Side-chain preferences of a minibinder against flagellar assembly factor FliW

The target is bacterial FliW: MKINTTRFGEIEIEEGKIIEFPLGIPGFAHLKRYILLDYKDPIKWLHAVDDPDIAFIVAEPFVLFPDYSLTIEDDIEEFLEIKDALDTAILVILNVTEGQLNANLKAPIVVNTSKFKAMQIILDDDRYSFRVPVSSIPSAND

The starting design is an 81-residue minibinder: GKRIKITGTLEPTIDDGRDDWELNIIYRVSDENGENSVEQLYSLFFKTKEKALAFAQQFANDGADFTLTLNSGEVIIFKKQ

Here is the predicted structure of the unmutated complex.
């Protein structure tokens, strides 16, 4: 199918890769359908299917923060229909404030990669904050 | 009840040779006592200033008054309707 984007113009996407957010994203509750678009590894766009202007920069937190860890509670697993840990992906929203890239490590997005269903959760974990500076982007010197 | 506070900045961005408008939002939700706050920072990109301002008003309507600082230093308060 084709969707319009402000950043990329009209693009072709696979309908089977559309990720449903039944609760939306905070402040964007009306936008329920998202697609991941490649940008610069490990960073991707999480783009709204239904609004050409709305996209978030996201990354897998484990790549940026190797010590990152979380436990997904049973009610979250039931809501997302997660049956196997191998069917789970984690994304965090990034932002740029005064030229500094930050990650929201306290509120990851949990994705069921078999059902293409996701939600943002809030961790009950004092190790992580909503605004963690990203010191460097991993590259060929891993 | 929840308490929502929305602030942000709007600036033109010259990234990858594009003339986008970057809207940076701080979206804070807390309980009625101001405890257990959750903060989300968004960086959103709009093709025109007018689209970003229209979004800011819609965002305020869905949440709370949105205090927006422009690159000029001007402050606009979008009231929740």
């Amino acid at each position: 199918m084709k969707i319009n984007t402000t950043r990329f113009g009209e693009i072709e996407i696979e309908e089977g890769k559309i990720i449903e957010f039944p609760l939306g994203i905070p402040g964007f509750a009306h936008l329920k359908r998202y697609i991941l678009l490649d940008y610069k590894d490990p960073i991707k766009w999480l783009h709204a299917v239904d609004d050409p202007d709305i996209a978030f920069i996201v990354a897998e937190p484990f790549v940026l923060f190797p010590d990152y860890s979380l436990t997904i509670e049973d009610d979250i697993e039931e809501f997302l229909e997660i049956k196997d840990a191998l069917d789970t992906a984690i994304l965090v929203i990034l932002n740029v404030t005064e030229g500094q890239l930050n990650a929201n490590l306290k509120a990851p997005i949990v994705v069921n990669t078999s059902k293409f269903k996701a939600m943002q959760i809030i961790l009950d974990d004092d190790r992580y904050s909503f605004r963690v500076p990203v010191s460097s982007i991993p590259s060929a010197n891993d | 009840g929840k308490r929502i506070k929305i602030t942000g900045t709007l600036e033109p961005t010259i990234d990858d040779g594009r003339d986008d408008w970057e809207l940076n939002i701080i979206y804070r939700v807390s309980d009625e006592n101001g405890e257990n706050s959750v903060e989300q920072l968004y960086s959103l990109f709009f093709k025109t200033k007018e689209k970003a301002l229209a979004f800011a008003q819609q965002f305020a309507n869905d949440g709370a008054d949105f205090t927006l600082t422009l690159n000029s230093g001007e402050v606009i308060i979008f009231k929740k309707q």

The site on FliW combines strands and loops. It includes a hydrophobic patch (Ile25, Pro26, Phe28, Phe56 and Ile93), further nonpolar side chains at Trp45, Ile122 and Phe130, and charges at Arg7, Asp53 and Arg131. The binder lays its third strand across this surface, with its second strand and its helix also making contact. All effects on binding described here, like the structures behind them, are computed predictions rather than experimental measurements. Each round is compared with the baseline, meaning the best design up to that point.

1. Binder Tyr42 to His, in the third strand, is predicted to diminish binding sharply. The tyrosine sits against FliW Ile25, Phe28 and Phe56 and hydrogen-bonds to the backbone of Pro26. The variant has no reliable modelled pose, but a smaller, more polar ring probably cannot both cover that patch and reach the backbone. Tyr42 stays.

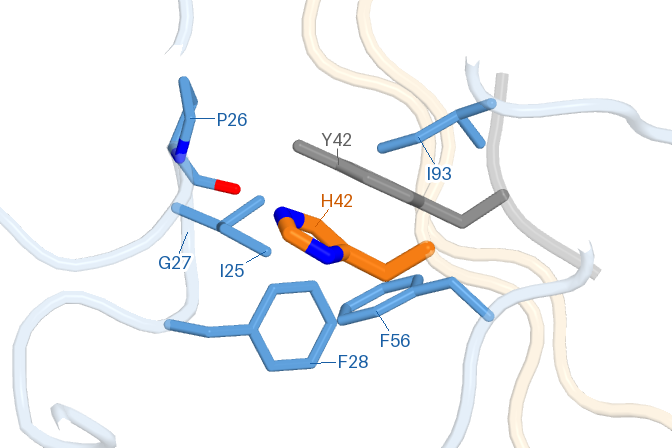
Tyr42 to His, overlaid on the earlier pose near FliW Ile25, Pro26, Phe28 and Phe56, with the old side chain gray, the new one orange and target residues blue. The close-ups each come from a single predicted structure, whose polar contacts are dashed; the description keeps to bonds found in a majority of the models.

2. With binder Gln40 to Tyr, on the same strand, computed binding goes up by a large margin. Glutamine hydrogen-bonds to FliW Asn104 and Gln120, whereas tyrosine lies against Pro26, Gln120 and Ile122. Binder Glu22 also gains contact with target Val96, and binder Tyr42 with target Ile93. A broad ring seems to suit this partly nonpolar spot better than a small amide. This variant becomes the baseline.

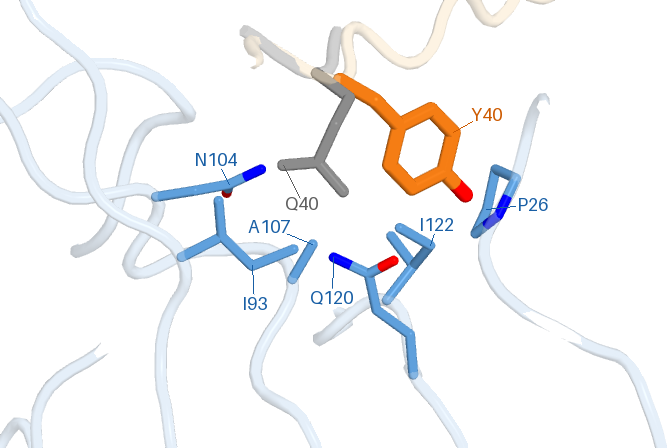
Gln40 to Tyr, shown with FliW Pro26, Asn104, Gln120 and Ile122.

3. Changing Lys51 to Glu in the binder's helix is predicted to destabilize the complex severely. The lysine forms a salt bridge with FliW Asp53, and the variant cannot be placed with confidence. The likely reason is that reversing the charge turns an attraction into repulsion between carboxylates. The baseline keeps Lys51.

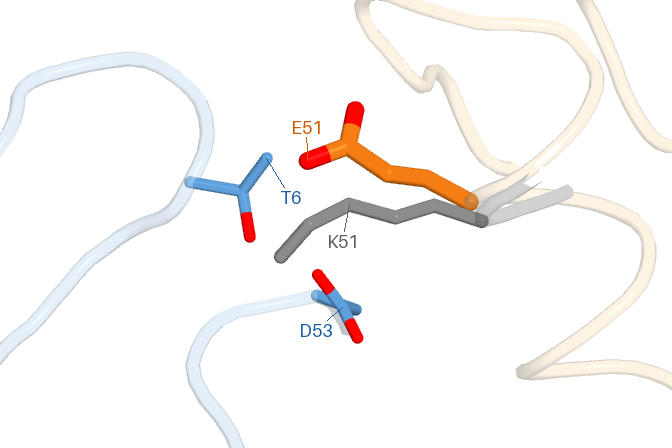
Lys51 to Glu beside FliW Thr6 and Asp53.

4. Binder Tyr40 to Arg sends computed binding far down. No dependable pose emerges to show what replaces the ring's contacts with FliW Pro26, Gln120 and Ile122. Arginine has the length, but its flexible, charged side chain is presumably a poor match for the proline and isoleucine. Tyr40 is retained.

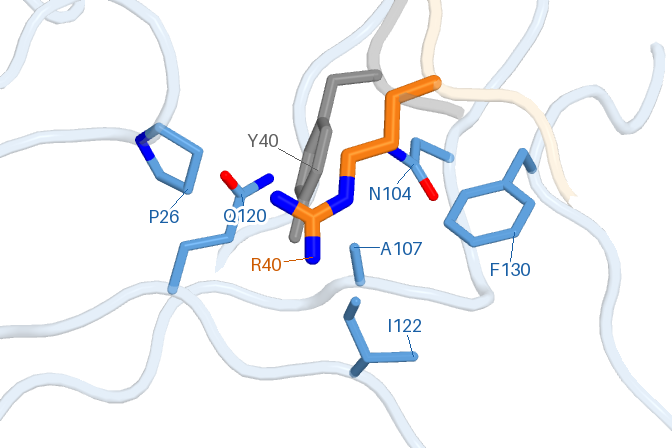
Tyr40 to Arg among FliW Pro26, Gln120, Ile122 and Phe130.

5. Ile26 to Thr, in the binder's second strand, leaves predicted binding about the same. Either side chain only grazes FliW Arg131, so there seems to be little contact to lose. Both are also beta-branched, a shape that sits comfortably in a strand. The substitution is not carried forward.

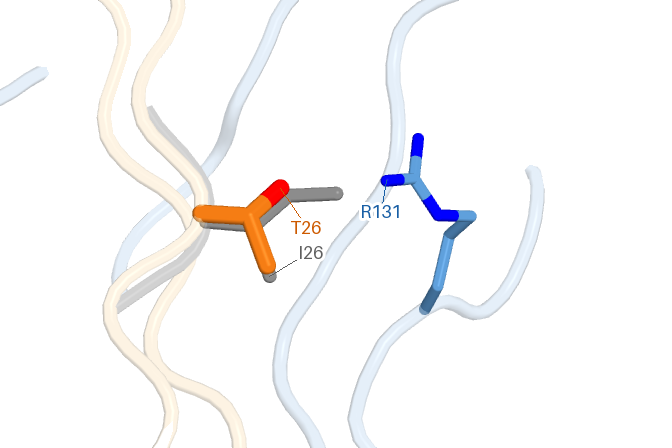
Ile26 to Thr next to FliW Arg131.

6. Glu39 to Tyr and Phe45 to Ile, both in the binder's third strand, are together predicted to diminish binding greatly. In the baseline, the glutamate rests against FliW Phe130 and the phenylalanine against FliW Trp45. The variant yields no trustworthy pose. Crowding at position 39 or a poor fit of the branched isoleucine could be responsible, and this round cannot separate them. Neither is kept.

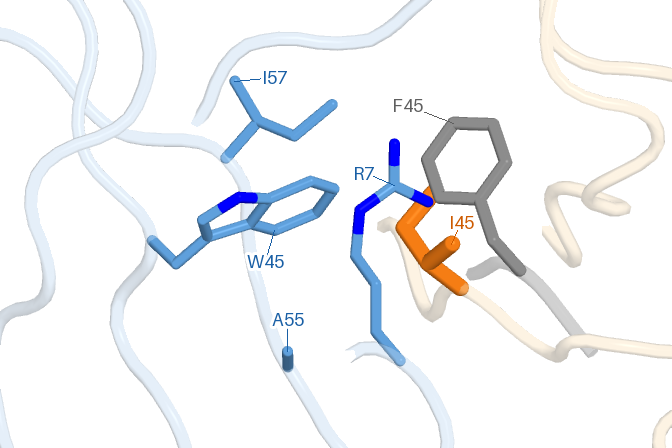
Phe45 to Ile with FliW Arg7, Trp45, Ala55 and Ile57.

7. Binder Asp20 to Val in the second strand comes with Phe59 to His in the helix, and computed binding goes down. Valine gives up the salt bridge to FliW Arg7 and finds no lasting contact in return. The phenylalanine covers target Gly27 and Phe28, while histidine still meets Phe28 and hydrogen-bonds to the Gly27 backbone. Binder Tyr27 also loses touch with target Pro26. The new hydrogen bond apparently does not offset the losses, though neither substitution can be blamed alone. The baseline stands.

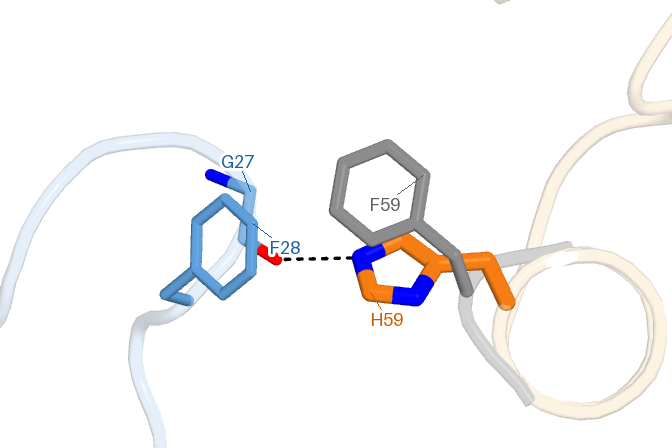
Phe59 to His alongside FliW Gly27 and Phe28.

8. Computed binding is essentially unchanged by Arg18 to Glu in the binder's second strand. The arginine lies close to FliW Arg7, so reversing its charge removes a possible repulsion. The glutamate only brushes that target residue, however, and forms no salt bridge, which may explain the lack of benefit. Arg18 remains.

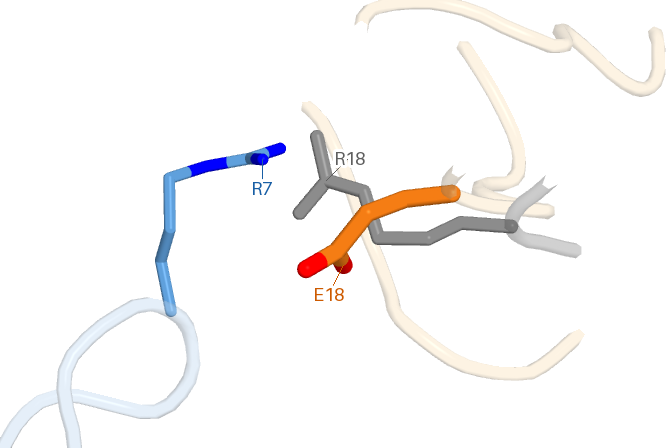
Arg18 to Glu near FliW Arg7.

9. Val38 to Phe, in the binder's third strand, is predicted to destabilize the complex. Both side chains contact FliW Ile122 and Phe130, so the contacts alone do not explain the drop. The ring may simply be too bulky for a space that valine already fills. The baseline keeps Val38.

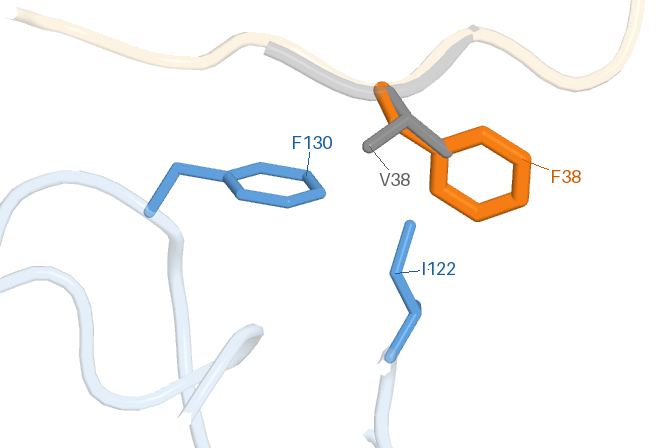
Val38 to Phe with FliW Ile122 and Phe130.

10. Changing binder Leu44 to Met, further along that strand, is predicted to diminish binding. Leucine touches both FliW Phe28 and Phe56, while methionine reaches only Phe56. The salt bridge from binder Asp20 to target Arg7 also disappears. Leucine's forked end probably spans the aromatic rings better than an unbranched chain does. Leu44 stays.

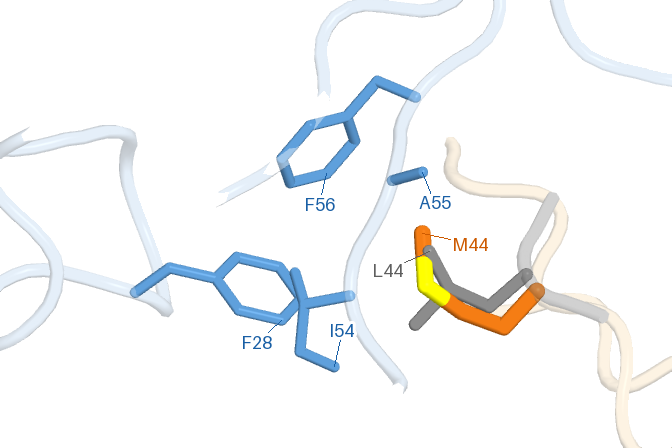
Leu44 to Met among FliW Phe28, Ile54, Ala55 and Phe56.

11. With binder Tyr42 to Ile, computed binding goes down steeply. The baseline tyrosine nestles among FliW Ile25, Phe28, Phe56 and Ile93 and hydrogen-bonds to the Pro26 backbone, whereas the variant has no credible placement. Taken with round 1, this suggests that neither a ring nor hydrophobicity is enough, and that tyrosine's reach and hydroxyl may both matter. The substitution is dropped.

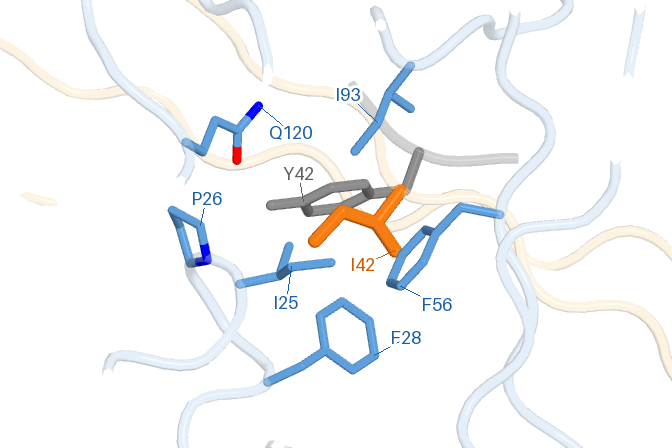
Tyr42 to Ile, overlaid on the earlier pose, with FliW Ile25, Pro26, Phe28, Phe56 and Ile93.

12. Phe46 to Tyr and Lys47 to Tyr, where the binder's third strand runs into a loop, are predicted to destabilize the complex strongly. Position 46 still lies against FliW Asp53. Position 47 keeps its contact with FliW Thr6 and adds a hydrogen bond to that residue's backbone. These contacts do not account for the loss, and it cannot be assigned to either substitution. Both are discarded.

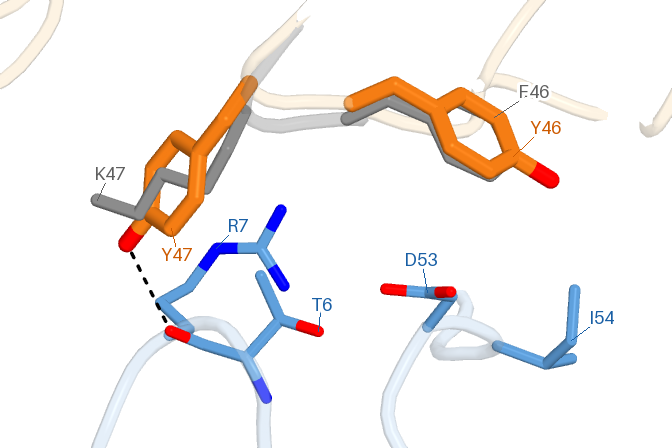
Phe46 to Tyr and Lys47 to Tyr near FliW Thr6, Arg7, Asp53 and Ile54.

13. Gly63 to Asn, in the binder's helix, is predicted to boost binding. Glycine makes no persistent contact with the target, but asparagine reaches FliW Gly27, resting against it and hydrogen-bonding to its backbone. Since that target residue has no side chain, its backbone is plausibly an accessible partner for a short amide. Asn63 joins the baseline.

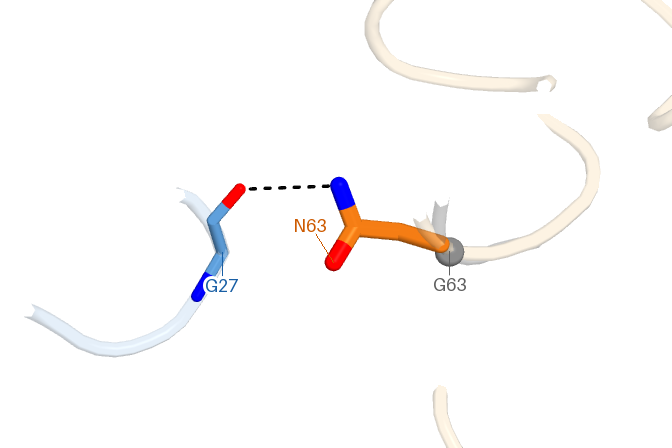
Gly63 to Asn beside FliW Gly27.

14. Binder Asn24 to Leu in the second strand is paired with Phe59 to Ile in the helix, and computed binding goes down. Position 24 trades a glancing contact with FliW Val96 for packing against Thr97. Position 59 keeps target Phe28 but loses Gly27. Reduced coverage of that loop is a reasonable explanation, although the leucine could also contribute. The baseline is unchanged.

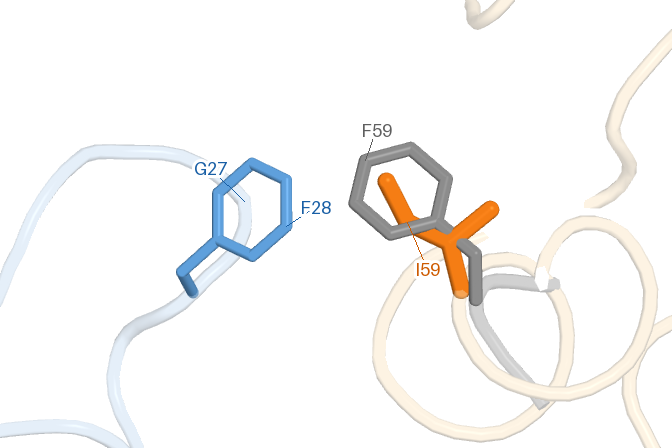
Phe59 to Ile with FliW Gly27 and Phe28.

15. Asp20 to Tyr and Leu41 to Pro, in the binder's second and third strands, are together predicted to stabilize the complex. Tyrosine replaces the salt bridge to FliW Arg7 with a hydrogen bond and packing against the same residue. Proline preserves leucine's contacts with target Asn95 and Arg131. Elsewhere, binder Asp15 gains a salt bridge to target Lys40, along with packing and a hydrogen bond to target Tyr39. The wider interface may explain the gain, but the credit belongs to the pair. Both enter the baseline.

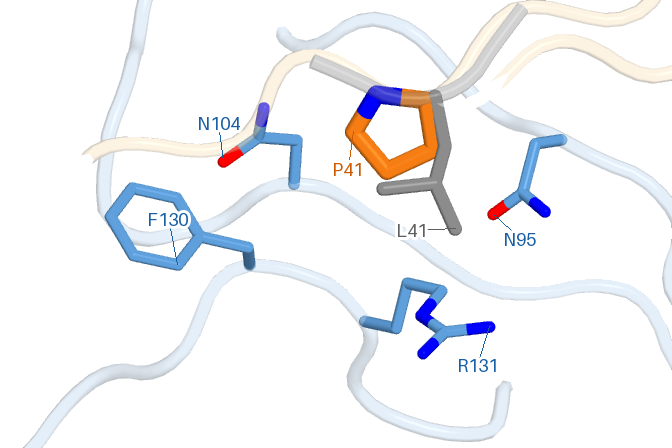
Leu41 to Pro among FliW Asn95, Asn104, Phe130 and Arg131.

16. Binder Tyr20 to Phe with Tyr42 to Pro is predicted to diminish binding drastically. The variant has no reliable pose. Phenylalanine lacks the hydroxyl available for bonding to FliW Arg7, while proline removes the ring from the target's hydrophobic patch and may distort the strand. Rounds 1 and 11 make position 42 the likelier cause, without clearing position 20. Both tyrosines stay.

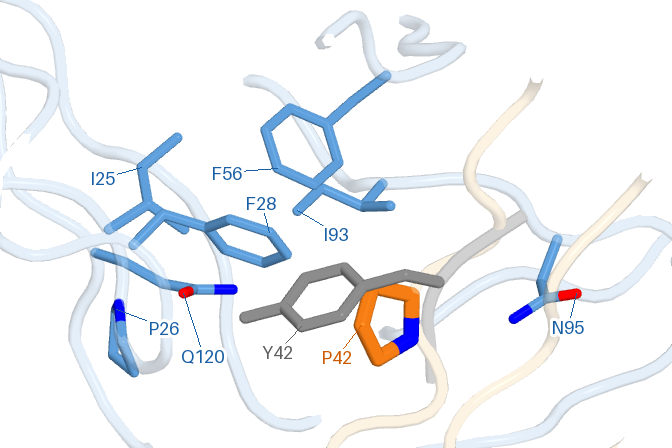
Tyr42 to Pro with FliW Ile25, Pro26, Phe28, Phe56 and Ile93.

17. Phe45 to Met, in the binder's third strand, makes little difference to computed binding. The ring lies against FliW Trp45 and Ile57, whereas methionine only skims Arg7, Trp45 and Asp53. Binder Tyr20 also loses its hydrogen bond to target Arg7. The contacts do not explain why these losses cost so little. The baseline retains Phe45.

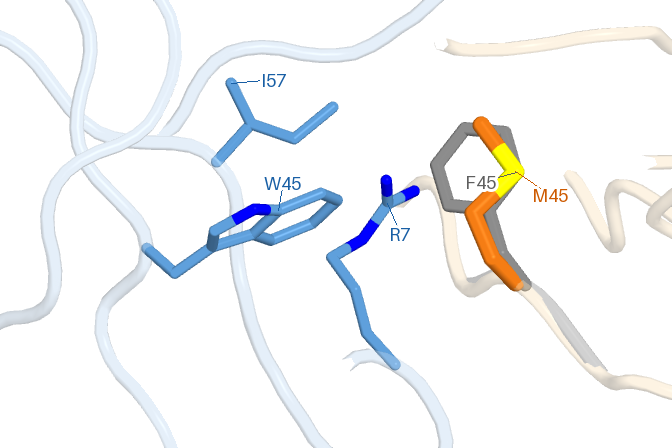
Phe45 to Met near FliW Arg7, Trp45 and Ile57.

The best design overall is the baseline from round 15, which carries Asp20 to Tyr, Gln40 to Tyr, Leu41 to Pro and Gly63 to Asn. Its predicted binding is far better than that of the starting design, and its interface is modelled with confidence.

Its sequence is: GKRIKITGTLEPTIDDGRDYWELNIIYRVSDENGENSVEYPYSLFFKTKEKALAFAQQFANDNADFTLTLNSGEVIIFKKQ

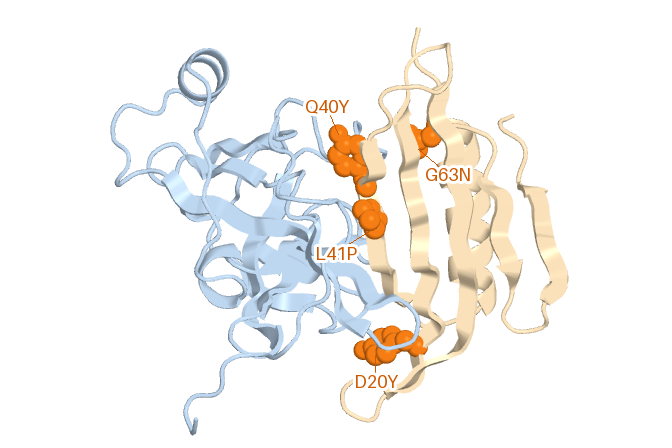
The whole final complex, with FliW pale blue, the binder pale orange and the side chains that differ from the start as orange spheres.

Against FliW, the predictions favor a binder strand with well-fitted aromatic and aliphatic side chains. The clearest preferences are for tyrosine at binder position 42, covering the target patch around Phe28 and Phe56 while bonding to the Pro26 backbone, and tyrosine at 40, against target Pro26, Gln120 and Ile122. On either side, shape seems to count as well as hydrophobicity: valine is favored over phenylalanine at 38, and leucine over methionine at 44.

Around that core, they favor a positive side chain at binder position 51 facing target Asp53, and an asparagine at 63 that reaches the backbone of target Gly27. Binder Tyr20 and Pro41 are favored as a pair. Binder Phe59 also looks worth keeping against target Gly27 and Phe28, although the evidence comes only from paired substitutions.

The predictions argue against smaller side chains at binder position 42, arginine at 40 and glutamate at 51, and against combining Tyr39 with Ile45 or Tyr46 with Tyr47. There appears to be more freedom at binder positions 18, 26 and 45, where glutamate, threonine and methionine, respectively, leave computed binding about level.